# Fitting a nanobody to an SCP domain

The surface this nanobody covers, on an SCP domain-containing protein from Actinomycetes, spans an exposed strand, parts of two helices and the loops around them. It offers charged side chains, hydrophobic patches and backbone groups available for hydrogen bonding.

Target sequence: MNSQRSKAGCRAVRANSALQTAAQRHSADMAAKDYFSHTSKDGRTFADRIRAAGYRGSTIGENIAAGQSTASAVMRSWMASSGHRANILNCSFTALGVGHATGGSYGHYWTQDFGG

Starting nanobody: EVKLVESGGGLVQPGGSLRLSCAASGGTFSTDIMGWYRQTPGKQRDLVADIGSVGDTDYGDSVKGRFTISRDNTKNTVYLQMNSLKPEDTAVYYCARYAVVERRGSSRARQYWGQGTQVTVSS

In silico complex, binder last:
Amino acid sequence: MNSQRSKAGCRAVRANSALQTAAQRHSADMAAKDYFSHTSKDGRTFADRIRAAGYRGSTIGENIAAGQSTASAVMRSWMASSGHRANILNCSFTALGVGHATGGSYGHYWTQDFGG
Amino acid sequence: EVKLVESGGGLVQPGGSLRLSCAASGGTFSTDIMGWYRQTPGKQRDLVADIGSVGDTDYGDSVKGRFTISRDNTKNTVYLQMNSLKPEDTAVYYCARYAVVERRGSSRARQYWGQGTQVTVSS
């Protein structure tokens, strides 16, 4: 990820424990309850999940994906999608958390949570 | 475009009450986190209260039990009921909105601020 950001002129993002917790919980929830959405089945948005994990920032973002079995495969898919790529290349973000879980109909569920 | 319009500030005596309102336009209000922050000169903005998209609330320690945040998704409005006001509550109060945009597998939210409304608690 930070290689792609450097090519776009952005500073590297740093791992953040609150974002990591939110991202991992969401991937695990999607896998366990077999759904694929930014909105959890209890009605919470990604912003609600990040708030609940204790992160506060001026801007946040989230990418999700399902089915890809490796981090490199999911990264290629995200960079090929303009919406997902826009989050990855958003220079306002300074922090990142990543989640991955197995299960569900798609087999693999991935979450990137960004903060700035 | 996201806009926030605050109202309800003013001068009130200690022990009095005020109700702040914040009307939001643009985006989808029901998915957003709404909140109130306050700022005194020389200090950073402090959280007074916020309310998530499912109605869960948080309060700053100094206002818990005295202030109540609520939202009306049909009017795209968030309220702050402030009771038992103290001189220490004197500040500029800002409405805050985390405007959520969800698109097929990617989402973002950024914080937007109102212009602020002055609340002064003085005898």

The binder's CDR3 loop runs along the target strand from Ser58 to Ile64 and touches nearby His38 and Phe46. CDR1 and CDR2 meet the charged region around target Asp48 and Arg51. Numbering is sequential along each chain and follows no antibody scheme.

Every structure and binding effect described here is computed, not measured. Each variant is made from, and compared with, the best design so far, called the baseline.

## 1. What do S53M and Y98T do?

Binder Ser53 in CDR2 hydrogen-bonds to target Asp48. Tyr98 in CDR3 bonds to the backbone of target Gly57 and rests against Ile60.

The variant roughly matches the baseline in silico and is not kept. Met53 trades its side-chain bond for packing against target Gly43, Arg44 and Asp48, while Thr98 makes no lasting contact. Gains and losses may cancel.

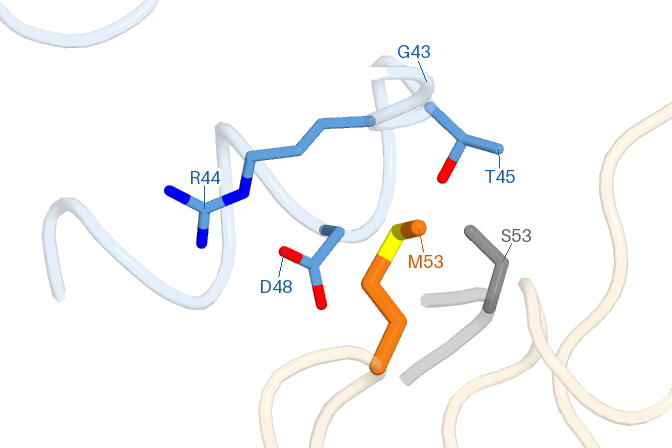
S53M beside target Gly43, Arg44, Thr45 and Asp48, with the old side chain gray, the new one orange and target residues blue. Dashes in these pictures mark polar contacts in a single prediction; the text follows the consensus of the predictions, so the two can differ.

## 2. How do E102M and R108I fare in CDR3?

Binder Glu102 touches target His38 and hydrogen-bonds to Thr39, while binder Arg108 only grazes the surface.

This pair outperforms the baseline in silico by a wide margin and is carried forward. Met102 lies across target His38, Thr45 and Phe46, and Ile108 meets target Thr59 and Phe93. Nonpolar side chains probably suit these partly aromatic patches better than charged ones, though neither mutation can be credited alone.

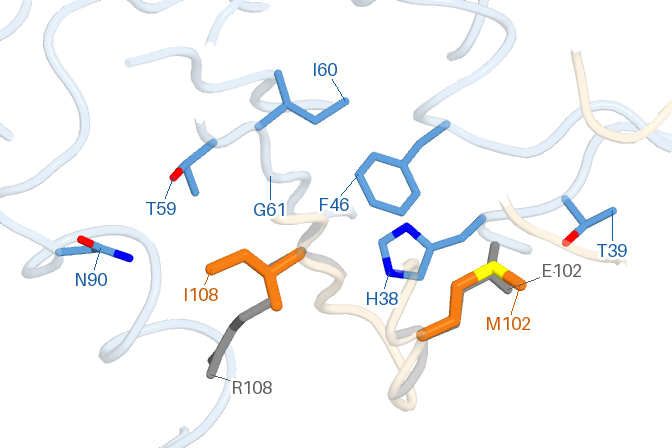
R108I and E102M near target His38, Thr39, Phe46 and Thr59.

## 3. What follows from I51Y and Y98N?

Binder Ile51 in CDR2 brushes target Arg51, and binder Tyr98 engages target Gly57 and Ile60.

In silico, the variant underperforms. Tyr51 stays marginal, and Asn98 gives up the tyrosine's packing and hydrogen bond. Variant 1 tolerates a similar loss, so the cost may involve Tyr51 or the absence of compensating packing.

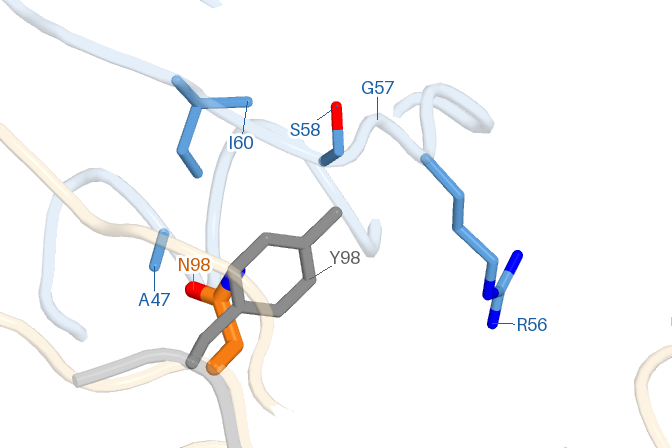
Y98N with target Ala47, Gly57, Ser58 and Ile60.

## 4. What happens when I51D and S53K add charges?

Binder Ile51 has little contact with the target, whereas Ser53 bonds to target Asp48 through both side chain and backbone.

The result underperforms heavily in silico, with no reliable binding pose. Lysine might seem a natural partner for target Asp48, but target Arg44 and Arg51 could repel it. Asp51 could also disturb the nanobody's own packing.

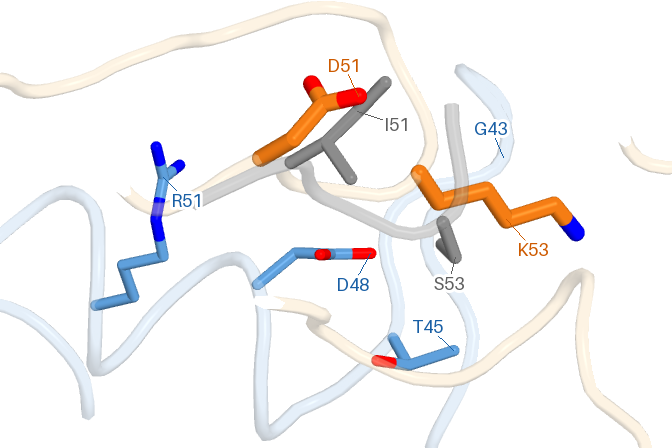
S53K and I51D near target Gly43, Thr45, Asp48 and Arg51.

## 5. How does the interface respond to I33Y and A109F?

Binder Ile33 in CDR1 sits against target Ala47 and Arg51. Ala109 in CDR3 touches target Phe46 and pairs with the backbone of Ile60.

This variant greatly underperforms in silico and cannot be placed on the target with confidence. Either aromatic ring may be too large for an already close fit.

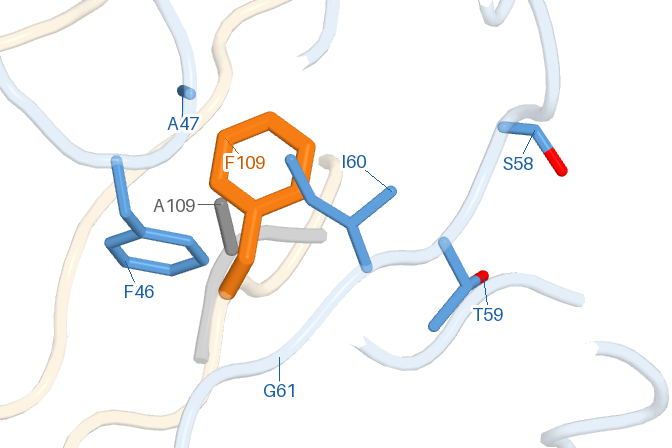
A109F among target Phe46, Ala47, Thr59 and Ile60.

## 6. What do V54Y and D58W bring to CDR2?

Binder Val54 contacts target Gly43 and Arg44, and binder Asp58 forms a salt bridge with target Arg56.

The baseline stands, as the pair underperforms in silico. Tyr54 hydrogen-bonds to target Arg44 and packs against Asp48, but Trp58 hardly reaches the target. The lost salt bridge plausibly outweighs the new contacts.

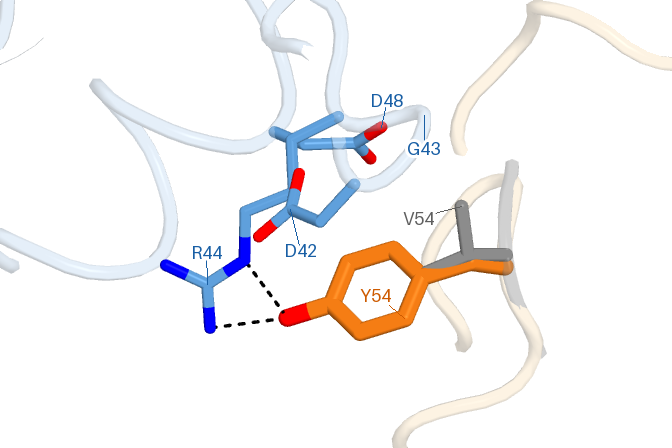
V54Y beside target Asp42, Gly43, Arg44 and Asp48.

## 7. Where do D56S and M102P lead?

Binder Asp56 forms salt bridges with target Arg44 and Arg51, though it lies near the like-charged Asp48. Binder Met102 covers target His38, Thr45 and Phe46.

Together, the mutations underperform severely in silico. Ser56 hydrogen-bonds to target Arg51 but cannot form salt bridges, and Pro102 has no stable contact. Losing charge pairing and packing probably costs more than any relief from repulsion returns.

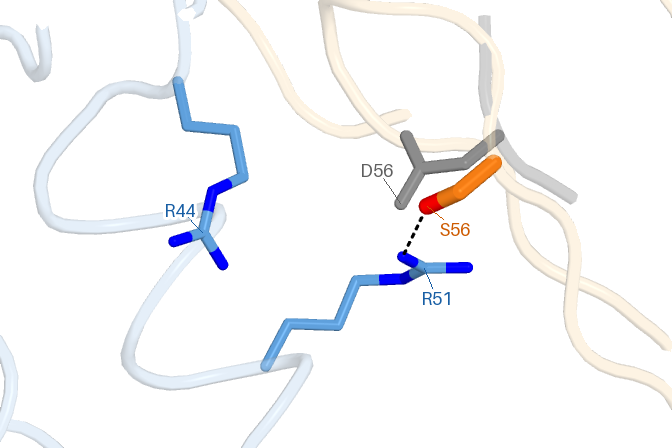
D56S with target Arg44 and Arg51.

## 8. What about D56E and M102H?

Again the mutations replace binder Asp56, partner of target Arg44 and Arg51, and binder Met102, which lies over target His38 and Phe46.

In silico, this version underperforms by a large margin. Glu56 keeps the bridge to target Arg44 but loses Arg51, and His102 makes no consistent contact. This suggests that reach matters alongside charge, although the histidine could account for much of the drop.

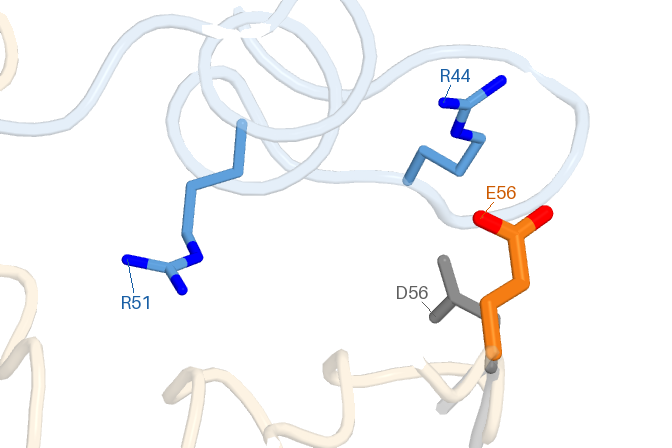
D56E with target Arg44 and Arg51.

## 9. What is the effect of V100W and Q111Y?

In CDR3, Val100 touches target Phe46, and Gln111 pairs backbone to backbone with target Ser58.

The variant underperforms sharply in silico, and no dependable pose emerges. Tryptophan may crowd target Phe46, but there are no contacts to confirm this or to clear Tyr111.

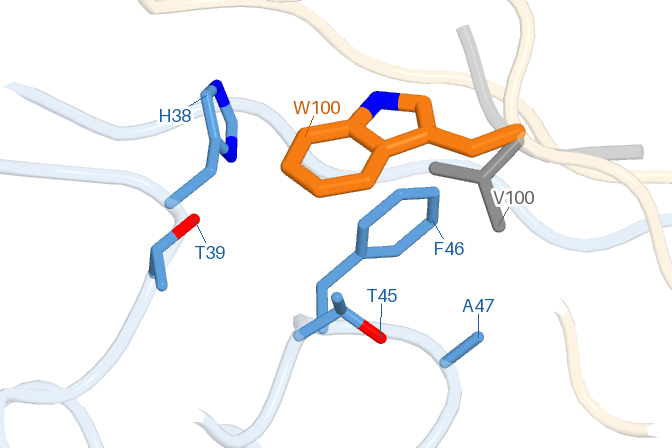
V100W near target His38, Thr45, Phe46 and Ala47.

## 10. What comes of R103G and S107A?

Binder Arg103 skims target His38. Binder Ser107 hydrogen-bonds to that histidine and packs against it and target Phe46.

The pair outperforms in silico and becomes the baseline. Ala107 loses the side-chain bond but retains the packing and the backbone bonds to target Glu62 and Asn87, while Gly103 remains peripheral. The contacts do not explain the gain; perhaps glycine eases the loop's turn.

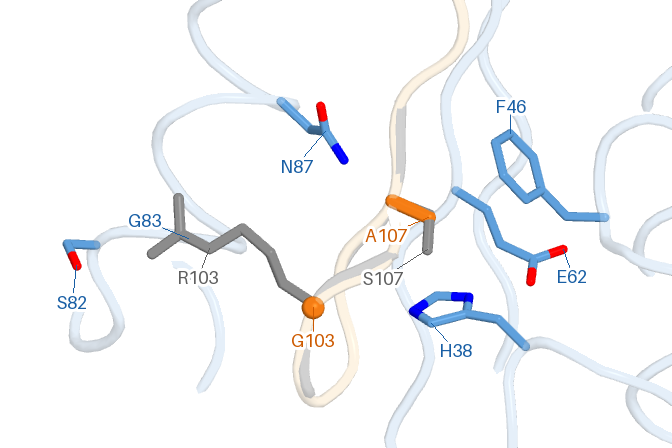
S107A and R103G with target His38, Phe46, Glu62 and Asn87.

## 11. How do S53N and A109V compare with the baseline?

Binder Ser53 bonds to target Asp48, and binder Ala109 nestles against target Phe46 and Ile60.

They underperform it substantially in silico. Asn53 redirects its side chain to the backbone of target Gly43 and Thr45. Val109 keeps alanine's contacts, but binder Tyr98 loses its hold on target Gly57 and Ile60, suggesting that the branched valine displaces it.

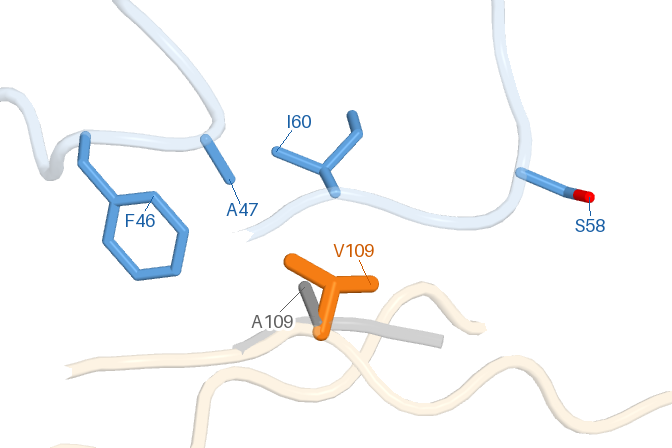
A109V beside target Phe46, Ala47, Ser58 and Ile60.

## 12. What changes with T31S and G52W?

Thr31 in CDR1 lightly touches target Thr45, and Gly52 in CDR2 just reaches target Asp48 and Arg51.

The design underperforms in silico. Ser31 changes little, while Trp52 packs against target Asp48, Arg51 and Ala52. Binder Asp50 loses its packing on that arginine and binder Asp56 its backbone bond to it, so the ring may gain contact at its neighbors' expense.

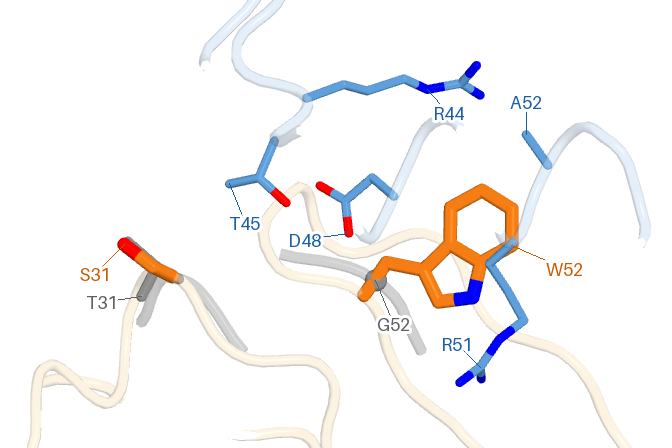
G52W and T31S near target Thr45, Asp48, Arg51 and Ala52.

## 13. How do I33Y and G105P play out?

Binder Ile33 leans on target Ala47, Asp48 and Arg51. The backbone of Gly105 in CDR3 bonds to target His38, Ile64 and His84.

The combination strongly underperforms in silico, leaving the pose uncertain. Proline restricts the backbone and removes its amide hydrogen, which could break that network. Tyr33, shared with variant 5, is also suspect.

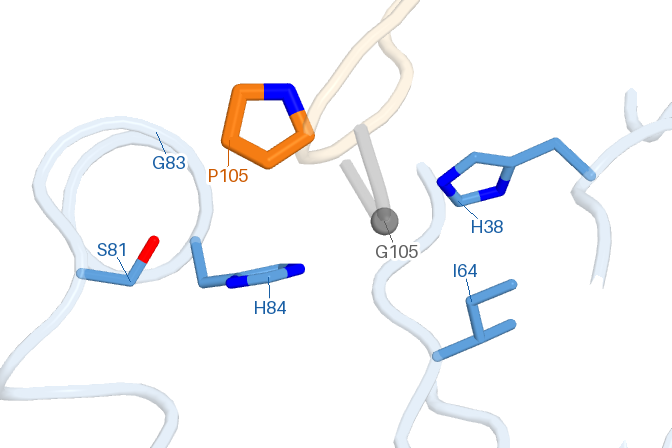
G105P among target His38, Ile64, Gly83 and His84.

## 14. What results from I51W and S53Q?

Binder Ile51 is at the fringe of target Arg51, while binder Ser53 bonds to target Asp48.

This variant underperforms the baseline in silico. Gln53 swaps the side-chain bond to target Asp48 for bonds to Thr45, and Trp51 finds no steady partner. Binder Val54 also leaves target Gly43, hinting that the added bulk shifts CDR2.

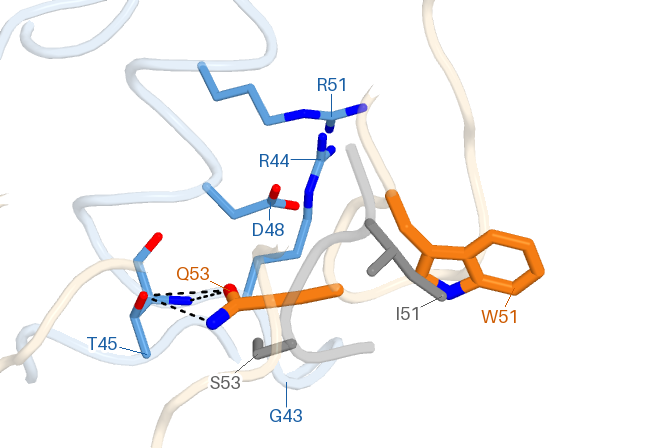
S53Q and I51W with target Gly43, Thr45, Asp48 and Arg51.

## 15. Do I51L and S106R make a difference?

Binder Ile51 scarcely meets target Arg51. Ser106 in CDR3 fits against target Gly83 and His84, with a backbone bond to His38.

They do: the variant underperforms in silico. Arg106 reaches target Ala86 and Asn87 but abandons His38 and His84, and binder Ile108 loses target Phe93. Leu51 stays marginal. The long arginine may pull the loop out of position.

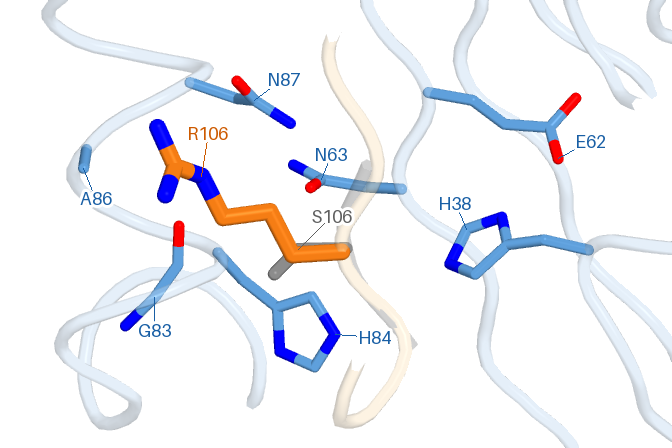
S106R near target His38, Gly83, His84, Ala86 and Asn87.

## 16. How does the target receive M102Y and I108Y?

Binder Met102 spans target His38, Thr45 and Phe46, and binder Ile108 contacts target Thr59 and Phe93.

The tyrosines underperform in silico. Most partners remain, but Tyr102 misses target Thr45, and binder Ala109 loses target Phe46. Rigid rings probably follow this surface less closely than aliphatic chains do.

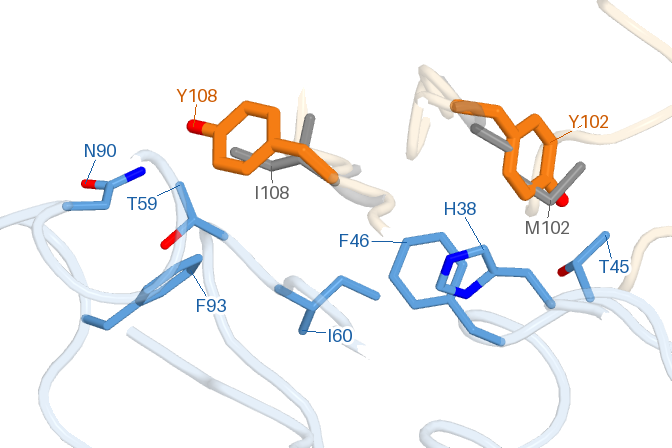
I108Y and M102Y with target His38, Thr45, Phe46, Thr59 and Phe93.

## 17. What happens with Y98L and Q111M?

Binder Tyr98 bonds to target Gly57 and packs against it and Ile60. Binder Gln111 lies along target Ser58.

In silico, the variant far outperforms the baseline and replaces it. Leu98 keeps only the packing on target Ile60, and Met111 preserves glutamine's packing and backbone bond. No new contact explains the gain, but nonpolar side chains may be cheaper to bury here.

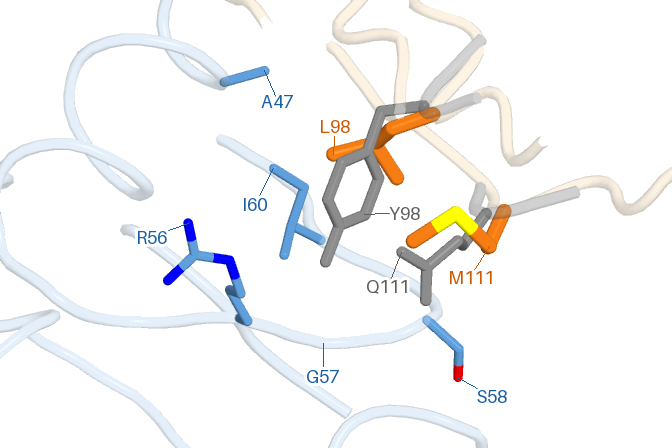
Y98L and Q111M beside target Gly57, Ser58 and Ile60.

## 18. What do I33T and S53N change?

Binder Ile33 packs against target Ala47 and Arg51, and binder Ser53 bonds to target Asp48 on the same helix.

The pair underperforms in silico. Thr33 makes only glancing contact, Asn53 leaves target Asp48 for the Gly43 and Thr45 backbone, and binder Ala109 loses its packing on target Ile60. A looser fit against the helix is a likely cause.

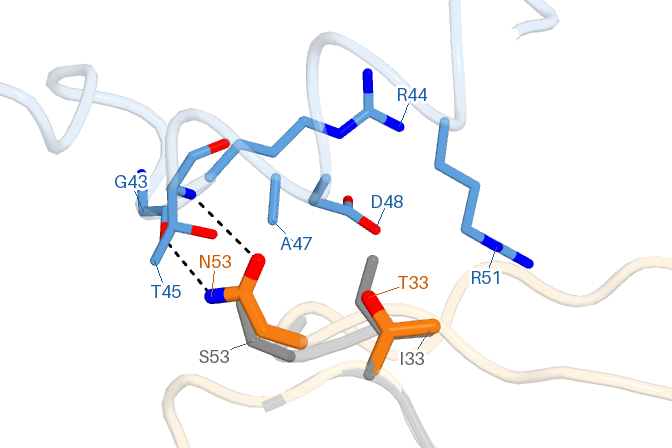
S53N and I33T near target Gly43, Thr45, Ala47, Asp48 and Arg51.

## 19. How do I33V and G105L perform?

Binder Ile33 rests on target Ala47 and Arg51, while binder Gly105 makes backbone bonds to target His38, Ile64 and His84.

They underperform in silico. Those contacts survive, and Leu105 adds packing against target Phe36, Ile64 and His84, yet binder Met102 loses target His38. Leucine may nudge the loop aside, or the shorter Val33 may fill its site less well.

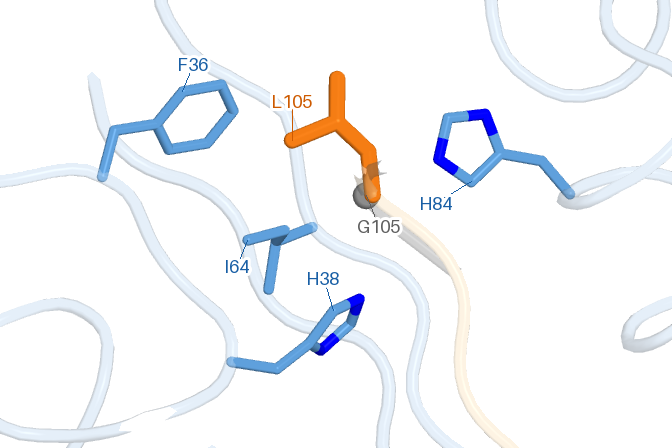
G105L among target Phe36, His38, Ile64 and His84.

## What does this target want from a binder?

The best design is variant 17, which carries Y98L, E102M, R103G, S107A, R108I and Q111M, all in CDR3. It far outperforms the starting nanobody in silico, and its interface is predicted with confidence.

Final nanobody: EVKLVESGGGLVQPGGSLRLSCAASGGTFSTDIMGWYRQTPGKQRDLVADIGSVGDTDYGDSVKGRFTISRDNTKNTVYLQMNSLKPEDTAVYYCARLAVVMGRGSAIARMYWGQGTQVTVSS

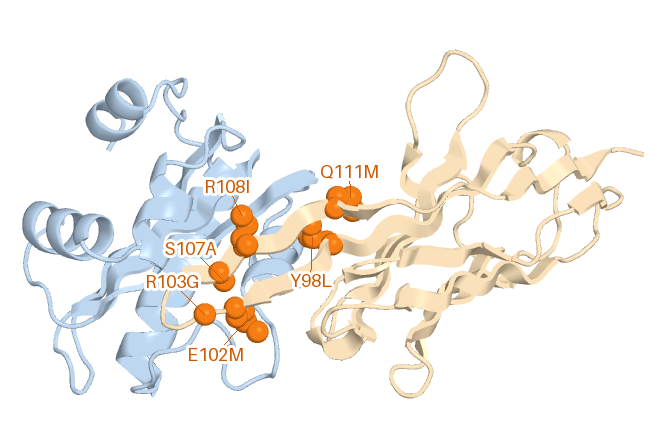
The final complex, with the target pale blue, the binder pale orange and side chains that differ from the start as orange spheres.

Mutations come in pairs throughout, so preferences at single positions are inferences. The predictions favor a CDR3 whose backbone pairs with the target strand, joining binder Gly105, Ala107, Ala109 and Met111 to target Ile64, Glu62, Ile60 and Ser58, respectively. Small residues suit binder positions 105, 106, 107 and 109. Around them, nonpolar side chains without rings do best: Leu98 on target Ile60, Val100 and Met102 on target Phe46, and Ile108 on target Thr59 and Phe93.

On the charged side, the predictions favor keeping binder Asp50, Asp56 and Asp58 opposite the target's arginines, Ser53 at target Asp48, and Ile33 against the helix. They disfavor giving up those salt bridges, placing proline at binder positions 102 or 105, and adding aromatic or other bulky side chains where the fit is already close, since the new contacts often come at the cost of existing ones.